The target was a LexA repressor DNA-binding domain-containing protein from Pseudomonadota.

Target: MNHMSEPRHVLQAPGFTEKQGQYLAFIHAYTLVMGRPPAEADLQRHFGVTPPSVHGMVLGLERAGLIERQPRRARSIAILVEAHELPPLRPRQDQPVKTSVTRY

Starting antibody Fv, each chain numbered sequentially: VH: EVTLKESGPALVKPTQTLTLTCTFSGFSVSSRVFRSGWIRQPPGKALEWLANIRNSDRKNYNPSLKNRLTISKDTSKNQVVLTMTNMDPVDTATYYCARIGYFGRMVWGQGTMVTVSS VL: DIQMTQSPSSLSASVGDRVTITCLASEDLMNLLAWYQQKPGKAPKLLIYTASNLDSGVPSRFSGSGSGTDYTLTISSLQPEDFATYYCQQGDFLSLTFGGGTKVEIK

This is the structural model for those sequences.
């Protein structure tokens, strides 16, 4: 038994991956703080990843029903996950910031 | 706990319009995360998706039936409504409403049997 | 417009048997596939979502696998309560389509 973690197994959660969860948490937090959803460029800056990588993730989240967005309208992302189901947002510098390409 | 209950006629004559109502308890159709749909199942046959709707009023219909289907929500009654025109005996089925979560996960109502006959 | 082909359409098995049901999609589902169990006169019950995640309260003898277009539901040791019809479902947010079902019957 790993006692330092009553593990936050993805198996008990809504089933989204750790990376998906961080995107959702960031979108939620950004929207609360800024009063509007992030643009894809804001995601690029936070996660330290390329534009195609961000766009691929956004499309994947949409297909999974984790977000909705309006085609051809920037800053239209709305999360479709209840706030209490979201993981804690990790700090930008935690680690993905400097390994933008290798994580996908 | 989210529960859903279908209501509507048990018997419909051919050519008539079927109207089914799904009443939600424990969950608001005005919720930001709201998404719901209708599925039918003819006796002894497979499940067939009919339509879905989300709180933004974005709607999707089964292409083979879309000219006959209308889905809507009534936020004052916390309900989703399905209308299906020009009913035929082949449309005899159990009709289910469902709440659709992310990943397409569904919570189902108990279903209501609709028989189409003269 | 995603087509789902489920096989077999029916099978006969004994208690204790290992049962495997397959679902083929007309395009990559990116693991957005669910499995449902339905008993006569009842609404379908979710077993597995996102190809391999077991829903809460579902016995561990149920497992899901696969990726891309090919997905499998496995029951490792069939129990009397497992005789039912099983459906796969793709969970694209635009549309929700089901496989044709697999009826699991007592041999």
């Amino acid at each position: 038994m790993n006692h330092m973690s009553e593990p936050r197994h993805v198996l008990q959660a809504p089933g989204f991956t750790e990376k998906q969860g961080q995107y959702l948490a960031f979108i939620h937090a950004y929207t609360l703080v800024m009063g509007r959803p992030p643009a894809e460029a804001d995601l690029q800056r936070h996660f330290g990843v390329t534009p195609p990588s961000v766009h691929g993730m956004v499309l994947g989240l949409e297909r999974a029903g984790l977000i909705e967005r309006q085609p051809r309208r920037a800053r239209s992302i709305a999360i479709l996950v209840e706030a209490h189901e979201l993981p804690p947002l990790r700090p930008r510098q935690d680690q993905p910031v400097k390994t933008s390409v290798t994580r996908y | 706990e989210v529960t859903l209950k279908e209501s509507g006629p048990a018997l419909v004559k051919p050519t008539q319009t079927l109207t089914l109502t799904c009443t939600f308890s424990g969950f608001s159709v005005s919720s930001r995360v709201f998404r719901s749909g209708w599925i039918r199942q003819p006796p002894g046959k497979a499940l067939e998706w009919l339509a879905n709707i989300r709180n933004s009023d974005r709607k999707n219909y089964n292409p083979s039936l879309k000219n006959r289907l209308t889905i809507s929500k009534d936020t004052s009654k916390n309900q989703v409504v399905l209308t299906m025109t020009n009913m035929d005996p082949v449309d005899t089925a159990t009709y289910y409403c469902a709440r659709i979560g992310y990943f397409g996960r569904m919570v189902w109502g108990q279903g209501t049997m609709v028989t189409v006959s003269s | 417009d995603i087509q789902m082909t489920q096989s077999p359409s029916s099978l006969s098995a004994s208690v204790g048997d290992r049962v495997t049901i397959t679902c083929l999609a007309s395009e990559d589902l990116m693991n957005l596939l669910a499995w449902y169990q339905q008993k006569p006169g009842k609404a379908p019950k979710l077993l597995i979502y996102t190809a391999s995640n077991l829903d809460s309260g579902v016995p561990s003898r149920f497992s899901g696998s696969g990726s891309g277009t090919d997905y499998t539901l496995t029951i490792s040791s069939l129990q009397p309560e497992d005789f039912a019809t099983y459906y796969c479902q793709q969970g694209d947010f635009l549309s929700l389509t089901f496989g044709g079902g697999t009826k699991v019957e007592i041999k």

All structures and binding outcomes were computed predictions, not laboratory measurements.

## Light 53

Light asparagine 53, which grazed target Leu11, was changed to arginine. The edit had a neutral influence on predicted binding and was set aside. Arginine packed on target Gly15, apparently to little benefit.

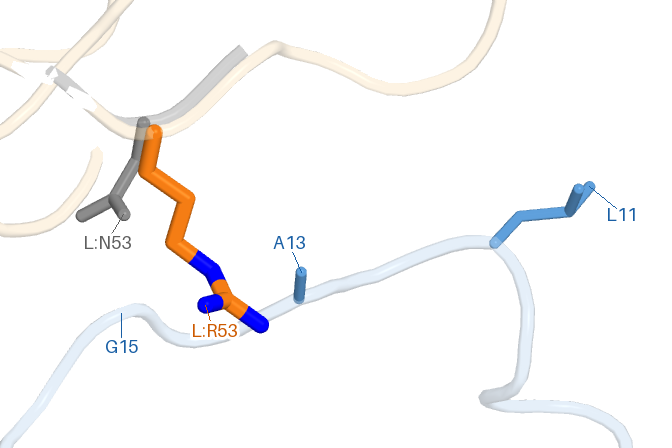
Light asparagine 53 (gray) to arginine (orange), with target Leu11, Ala13 and Gly15 (blue). Each close-up shows one of several predicted models, with close polar atoms joined by dashes; the text counts only contacts that most of the models share.

## Heavy 56 and 102, light 32

This mutant combined heavy serine 56 to glycine, heavy tyrosine 102 to proline and light leucine 32 to glutamine. On the target, serine had brushed Glu68 and leucine had packed on Arg63 and Ala64. Tyrosine had lain against Pro14, Leu66, Val81 and Glu85, hydrogen-bonding to the last.

Predicted binding hardly moved, and the edits were dropped. The pose shifted, proline made only glancing contacts, and light Phe93 lost packing. A new salt bridge from heavy Arg58 to target Glu68 may have compensated.

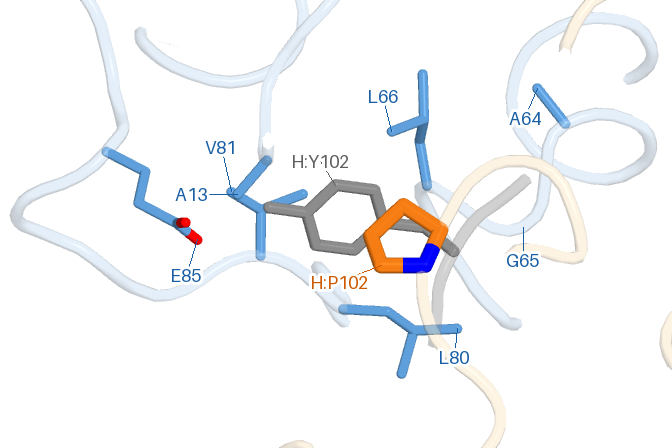
Heavy tyrosine 102 to proline, with target Leu66, Val81 and Glu85.

## Light 54

Light leucine 54, which had no lasting target contact, became lysine. The binder was expected to bind about as tightly, and leucine stayed. Lysine also made no stable contact, which probably explained the indifference.

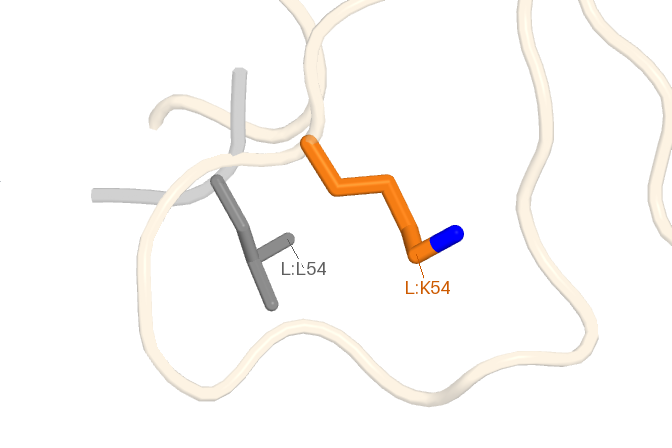
Light leucine 54 to lysine, with no target residue near enough to draw.

## Heavy 27, 54 and 102

The heavy edits were phenylalanine 27 to histidine, arginine 54 to asparagine and tyrosine 102 to serine. Phenylalanine had grazed target Glu82, arginine had formed a salt bridge with target Glu68, and tyrosine had covered the patch around target Leu66.

The modeled complex was destabilized, and the mutant was discarded. Asparagine offered only a hydrogen bond to Glu68, while histidine and serine lost contact. Giving up the salt bridge and aromatic packing together probably cost too much.

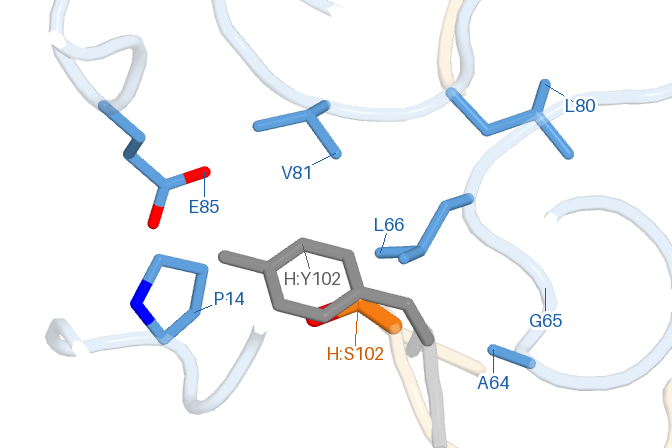
Heavy tyrosine 102 to serine, with target Pro14, Leu66 and Glu85.

## Heavy 32

Heavy arginine 32, hydrogen-bonded to the backbone of target Ile79 and Val81, became lysine. The predicted interaction persisted essentially unaltered, and arginine stayed. Lysine merely brushed target Ile79 and Leu80, suggesting that those bonds contributed little.

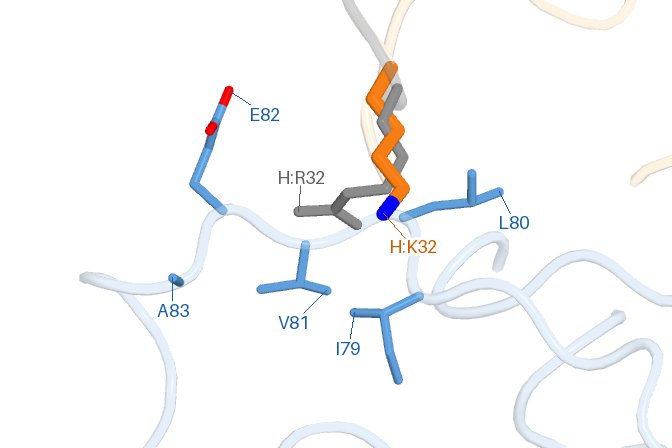
Heavy arginine 32 to lysine, with target Ile79, Leu80 and Val81.

## Heavy 102

Heavy tyrosine 102, the hydrogen-bond partner of target Glu85, was changed alone to histidine. The edit was computed to be affinity-neutral and was not kept. Histidine packed on target Leu66 and Val81 and hydrogen-bonded to the Leu80 backbone, plausibly offsetting the lost contacts.

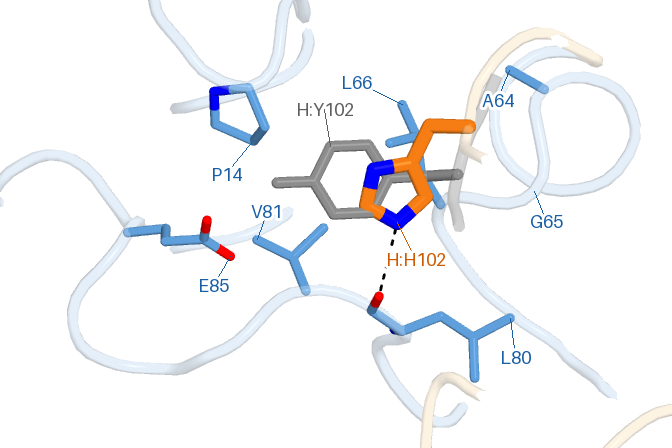
Heavy tyrosine 102 to histidine, with target Leu66, Leu80 and Val81.

## Heavy 102, light 92

Heavy tyrosine 102 to alanine removed the ring beside target Leu66, and light aspartate 92 to threonine removed a salt-bridge partner of target Arg63. The pair strongly disfavored predicted binding and was rejected. No reliable pose emerged. Since other replacements of the tyrosine had been tolerated, the lost charge was a plausible contributor, though it was not tested alone.

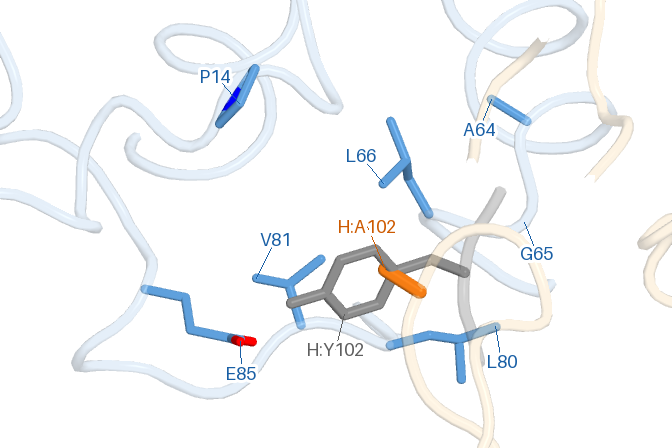
Heavy tyrosine 102 to alanine, with target Pro14, Leu66 and Val81.

## Heavy 32 and 103, light 93

Heavy arginine 32 to lysine returned alongside heavy phenylalanine 103 to tyrosine and light phenylalanine 93 to arginine. Heavy Phe103 had packed on target Gly15, Phe16, Ala64 and Leu66, and light Phe93 on target Glu62 and Arg63. Both had made backbone-to-backbone hydrogen bonds with the target.

Predicted binding was severely impaired, and the working design stood. The complex could not be modeled confidently. Lysine alone had been neutral, so suspicion fell on the more polar replacements for the phenylalanines.

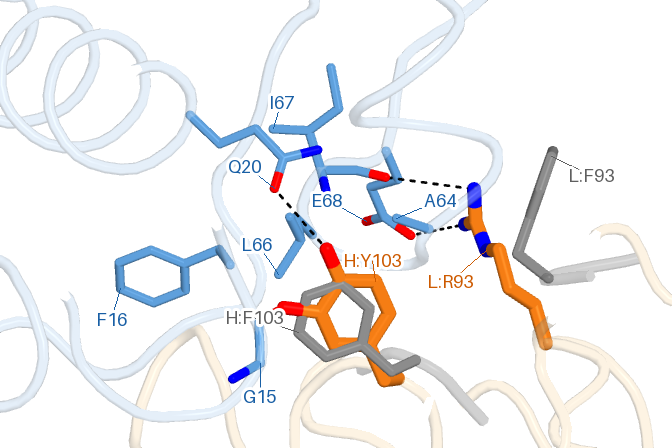
Heavy phenylalanine 103 to tyrosine and light phenylalanine 93 to arginine, with target Phe16, Ala64 and Leu66.

## Light 49

Light tyrosine 49, a framework residue skimming target Leu11, Ala13 and Pro14, became phenylalanine. The mutant was expected to bind more tightly and became the working design. The ring now packed on target Gly15, perhaps settling against the loop more easily without its hydroxyl.

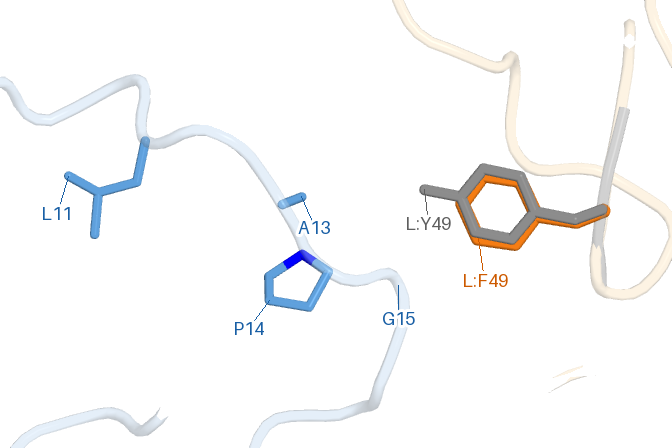
Light tyrosine 49 to phenylalanine, with target Leu11, Ala13, Pro14 and Gly15.

## Heavy 36, light 30

Heavy serine 36 to proline accompanied light methionine 30 to isoleucine. Serine had made no stable target contact, and methionine had grazed target Arg63. The modeled complex was stabilized, and both edits were kept.

Isoleucine packed on Arg63, and light Phe93 gained packing on target Gly65 and Leu80, although heavy Arg32 lost its bonds to the target backbone. Better packing probably helped, but proline, still out of contact, could have acted through loop shape.

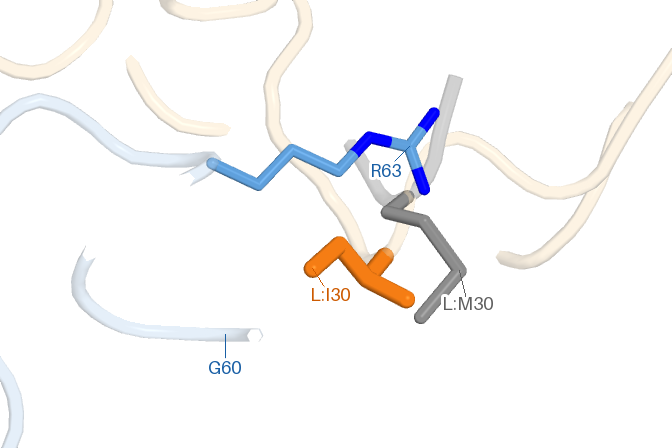
Light methionine 30 to isoleucine, with target Gly60 and Arg63.

## Heavy 103, light 55 and 93

The edits were heavy phenylalanine 103 to tryptophan, light aspartate 55 to arginine and light phenylalanine 93 to tyrosine. The rings had packed along target residues 63 to 66, and aspartate had hydrogen-bonded to target Gln12.

The predicted interaction weakened sharply, and none was kept. Tryptophan held only target Gly15, tyrosine moved to target Glu68, and arginine found no steady partner. Heavy Tyr102 and Arg105 also lost contacts, suggesting a broadly disturbed fit.

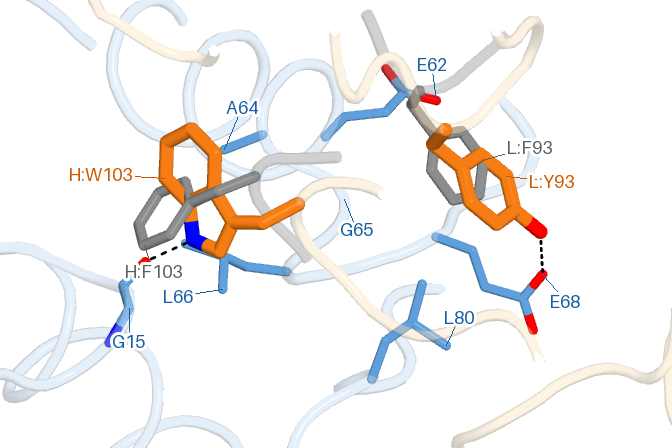
Heavy phenylalanine 103 to tryptophan and light phenylalanine 93 to tyrosine, with target Gly15, Leu66 and Glu68.

## Light 28, 30 and 50

The light edits were aspartate 28 to serine, isoleucine 30 to leucine and threonine 50 to arginine. Aspartate's backbone had hydrogen-bonded to target Arg63, isoleucine had packed there, and threonine had brushed target Gly15.

Computed affinity fell steeply, and the mutant was dropped. Serine lost the hydrogen bond, but leucine still packed, and arginine both packed on Gly15 and bonded to its backbone. These contacts did not explain so large a loss.

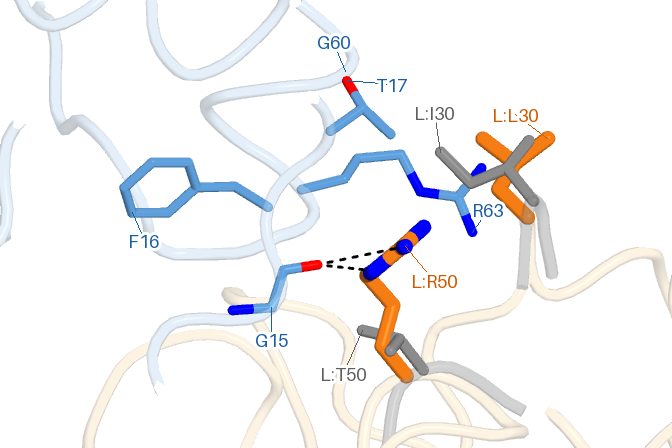
Light threonine 50 to arginine and isoleucine 30 to leucine, with target Gly15 and Arg63.

## Heavy 103

Heavy phenylalanine 103, seated among target Gly15, Phe16, Ala64 and Leu66, was changed alone to tryptophan. The edit strongly disfavored predicted binding and was rejected. No dependable pose remained. The larger ring probably did not fit, which could also have accounted for the earlier mutant carrying it.

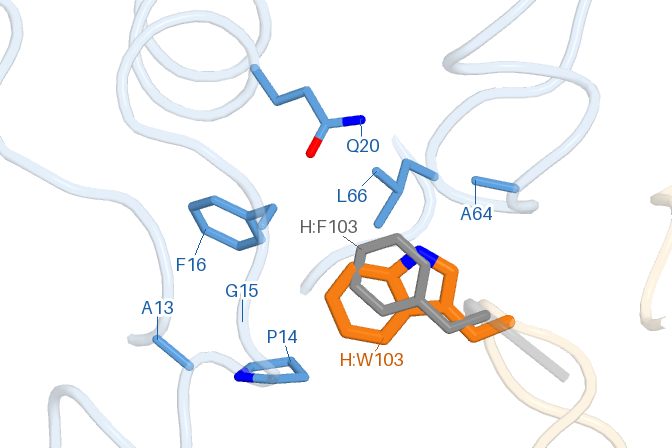
Heavy phenylalanine 103 to tryptophan, with target Gly15, Phe16, Ala64 and Leu66.

## Heavy 34, light 28 and 53

Heavy phenylalanine 34 to tyrosine joined light aspartate 28 to serine and light asparagine 53 to glutamine. Phenylalanine had grazed target Glu82, aspartate's backbone had bonded to target Arg63, and asparagine had skimmed target Gly15.

Predicted binding improved, and all three entered the working design. Tyrosine packed on Glu82, serine preserved the backbone bond, and the longer glutamine packed on Gly15 and hydrogen-bonded to its backbone. Either closer contact could have supplied the gain.

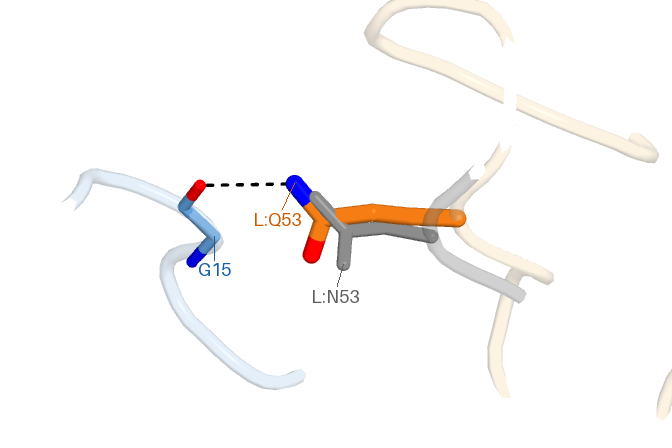
Light asparagine 53 to glutamine, with target Gly15.

## Heavy 34, 58 and 105

The heavy edits were tyrosine 34 to arginine, arginine 58 to glutamine and arginine 105 to asparagine. Tyrosine had packed on target Glu82, and heavy Arg58 had brushed target Arg69 and Gln70. Heavy Arg105 had lain against target Gln12 and hydrogen-bonded to the Ala13 and Pro14 backbone.

The mutant was expected to bind far less tightly and was discarded. Its pose was uncertain. Asparagine may have been too short to reach the target loop, although no edit was isolated.

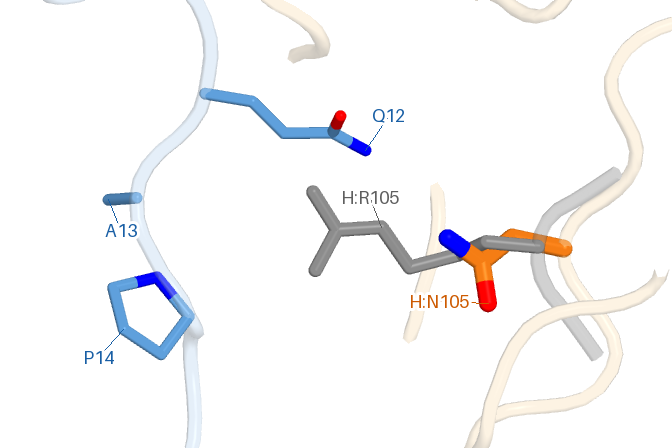
Heavy arginine 105 to asparagine, laid onto the working design's pose, with target Gln12, Ala13 and Pro14.

## Heavy 33

Heavy valine 33, packed against target Leu80, Val81 and Glu82, became aspartate. The modeled complex was greatly destabilized, and valine stayed. No trustworthy pose was found, but a carboxylate probably suited neither the nonpolar neighbors nor the acidic Glu82.

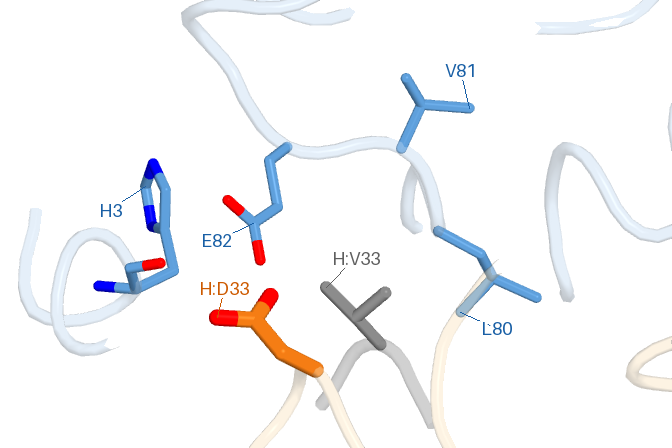
Heavy valine 33 to aspartate, with target Leu80, Val81 and Glu82.

## The resulting design

The best design carried heavy Tyr34 and Pro36 with light Ser28, Ile30, Phe49 and Gln53, and was predicted to bind far better than the start.

Final sequence: VH: EVTLKESGPALVKPTQTLTLTCTFSGFSVSSRVYRPGWIRQPPGKALEWLANIRNSDRKNYNPSLKNRLTISKDTSKNQVVLTMTNMDPVDTATYYCARIGYFGRMVWGQGTMVTVSS VL: DIQMTQSPSSLSASVGDRVTITCLASESLINLLAWYQQKPGKAPKLLIFTASQLDSGVPSRFSGSGSGTDYTLTISSLQPEDFATYYCQQGDFLSLTFGGGTKVEIK

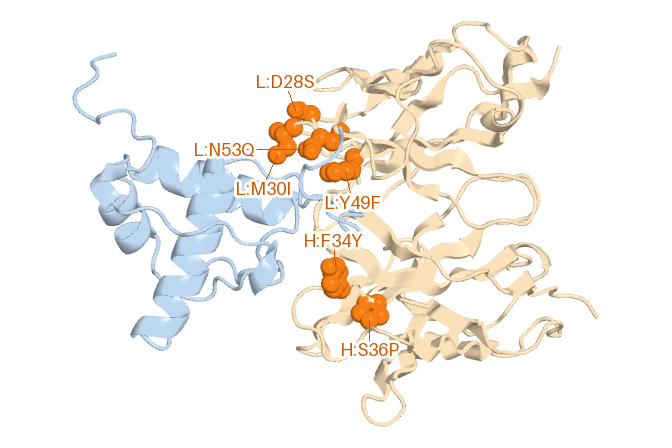
The whole final complex, with the target pale blue, the binder pale orange and side chains changed from the start as orange spheres.

The predictions favored nonpolar contacts of the right size: heavy Phe103 between target Phe16 and Leu66, heavy Val33 against target Leu80 and Val81, and light Ile30 and Phe93 on target Arg63. Salt bridges from light Asp92 to target Arg63 and from heavy Arg54 to target Glu68 accompanied them. The target loop from Gln12 to Gly15 suited light Phe49 and long hydrogen-bond donors, heavy Arg105 and light Gln53. Heavy Tyr34 and Tyr102 added ring packing, though position 102 also accepted histidine.

The clearest things to avoid were tryptophan at heavy 103 and aspartate at heavy 33. Combined edits argued, less certainly, against removing either salt bridge, shortening heavy Arg105 or making heavy Phe103 and light Phe93 more polar.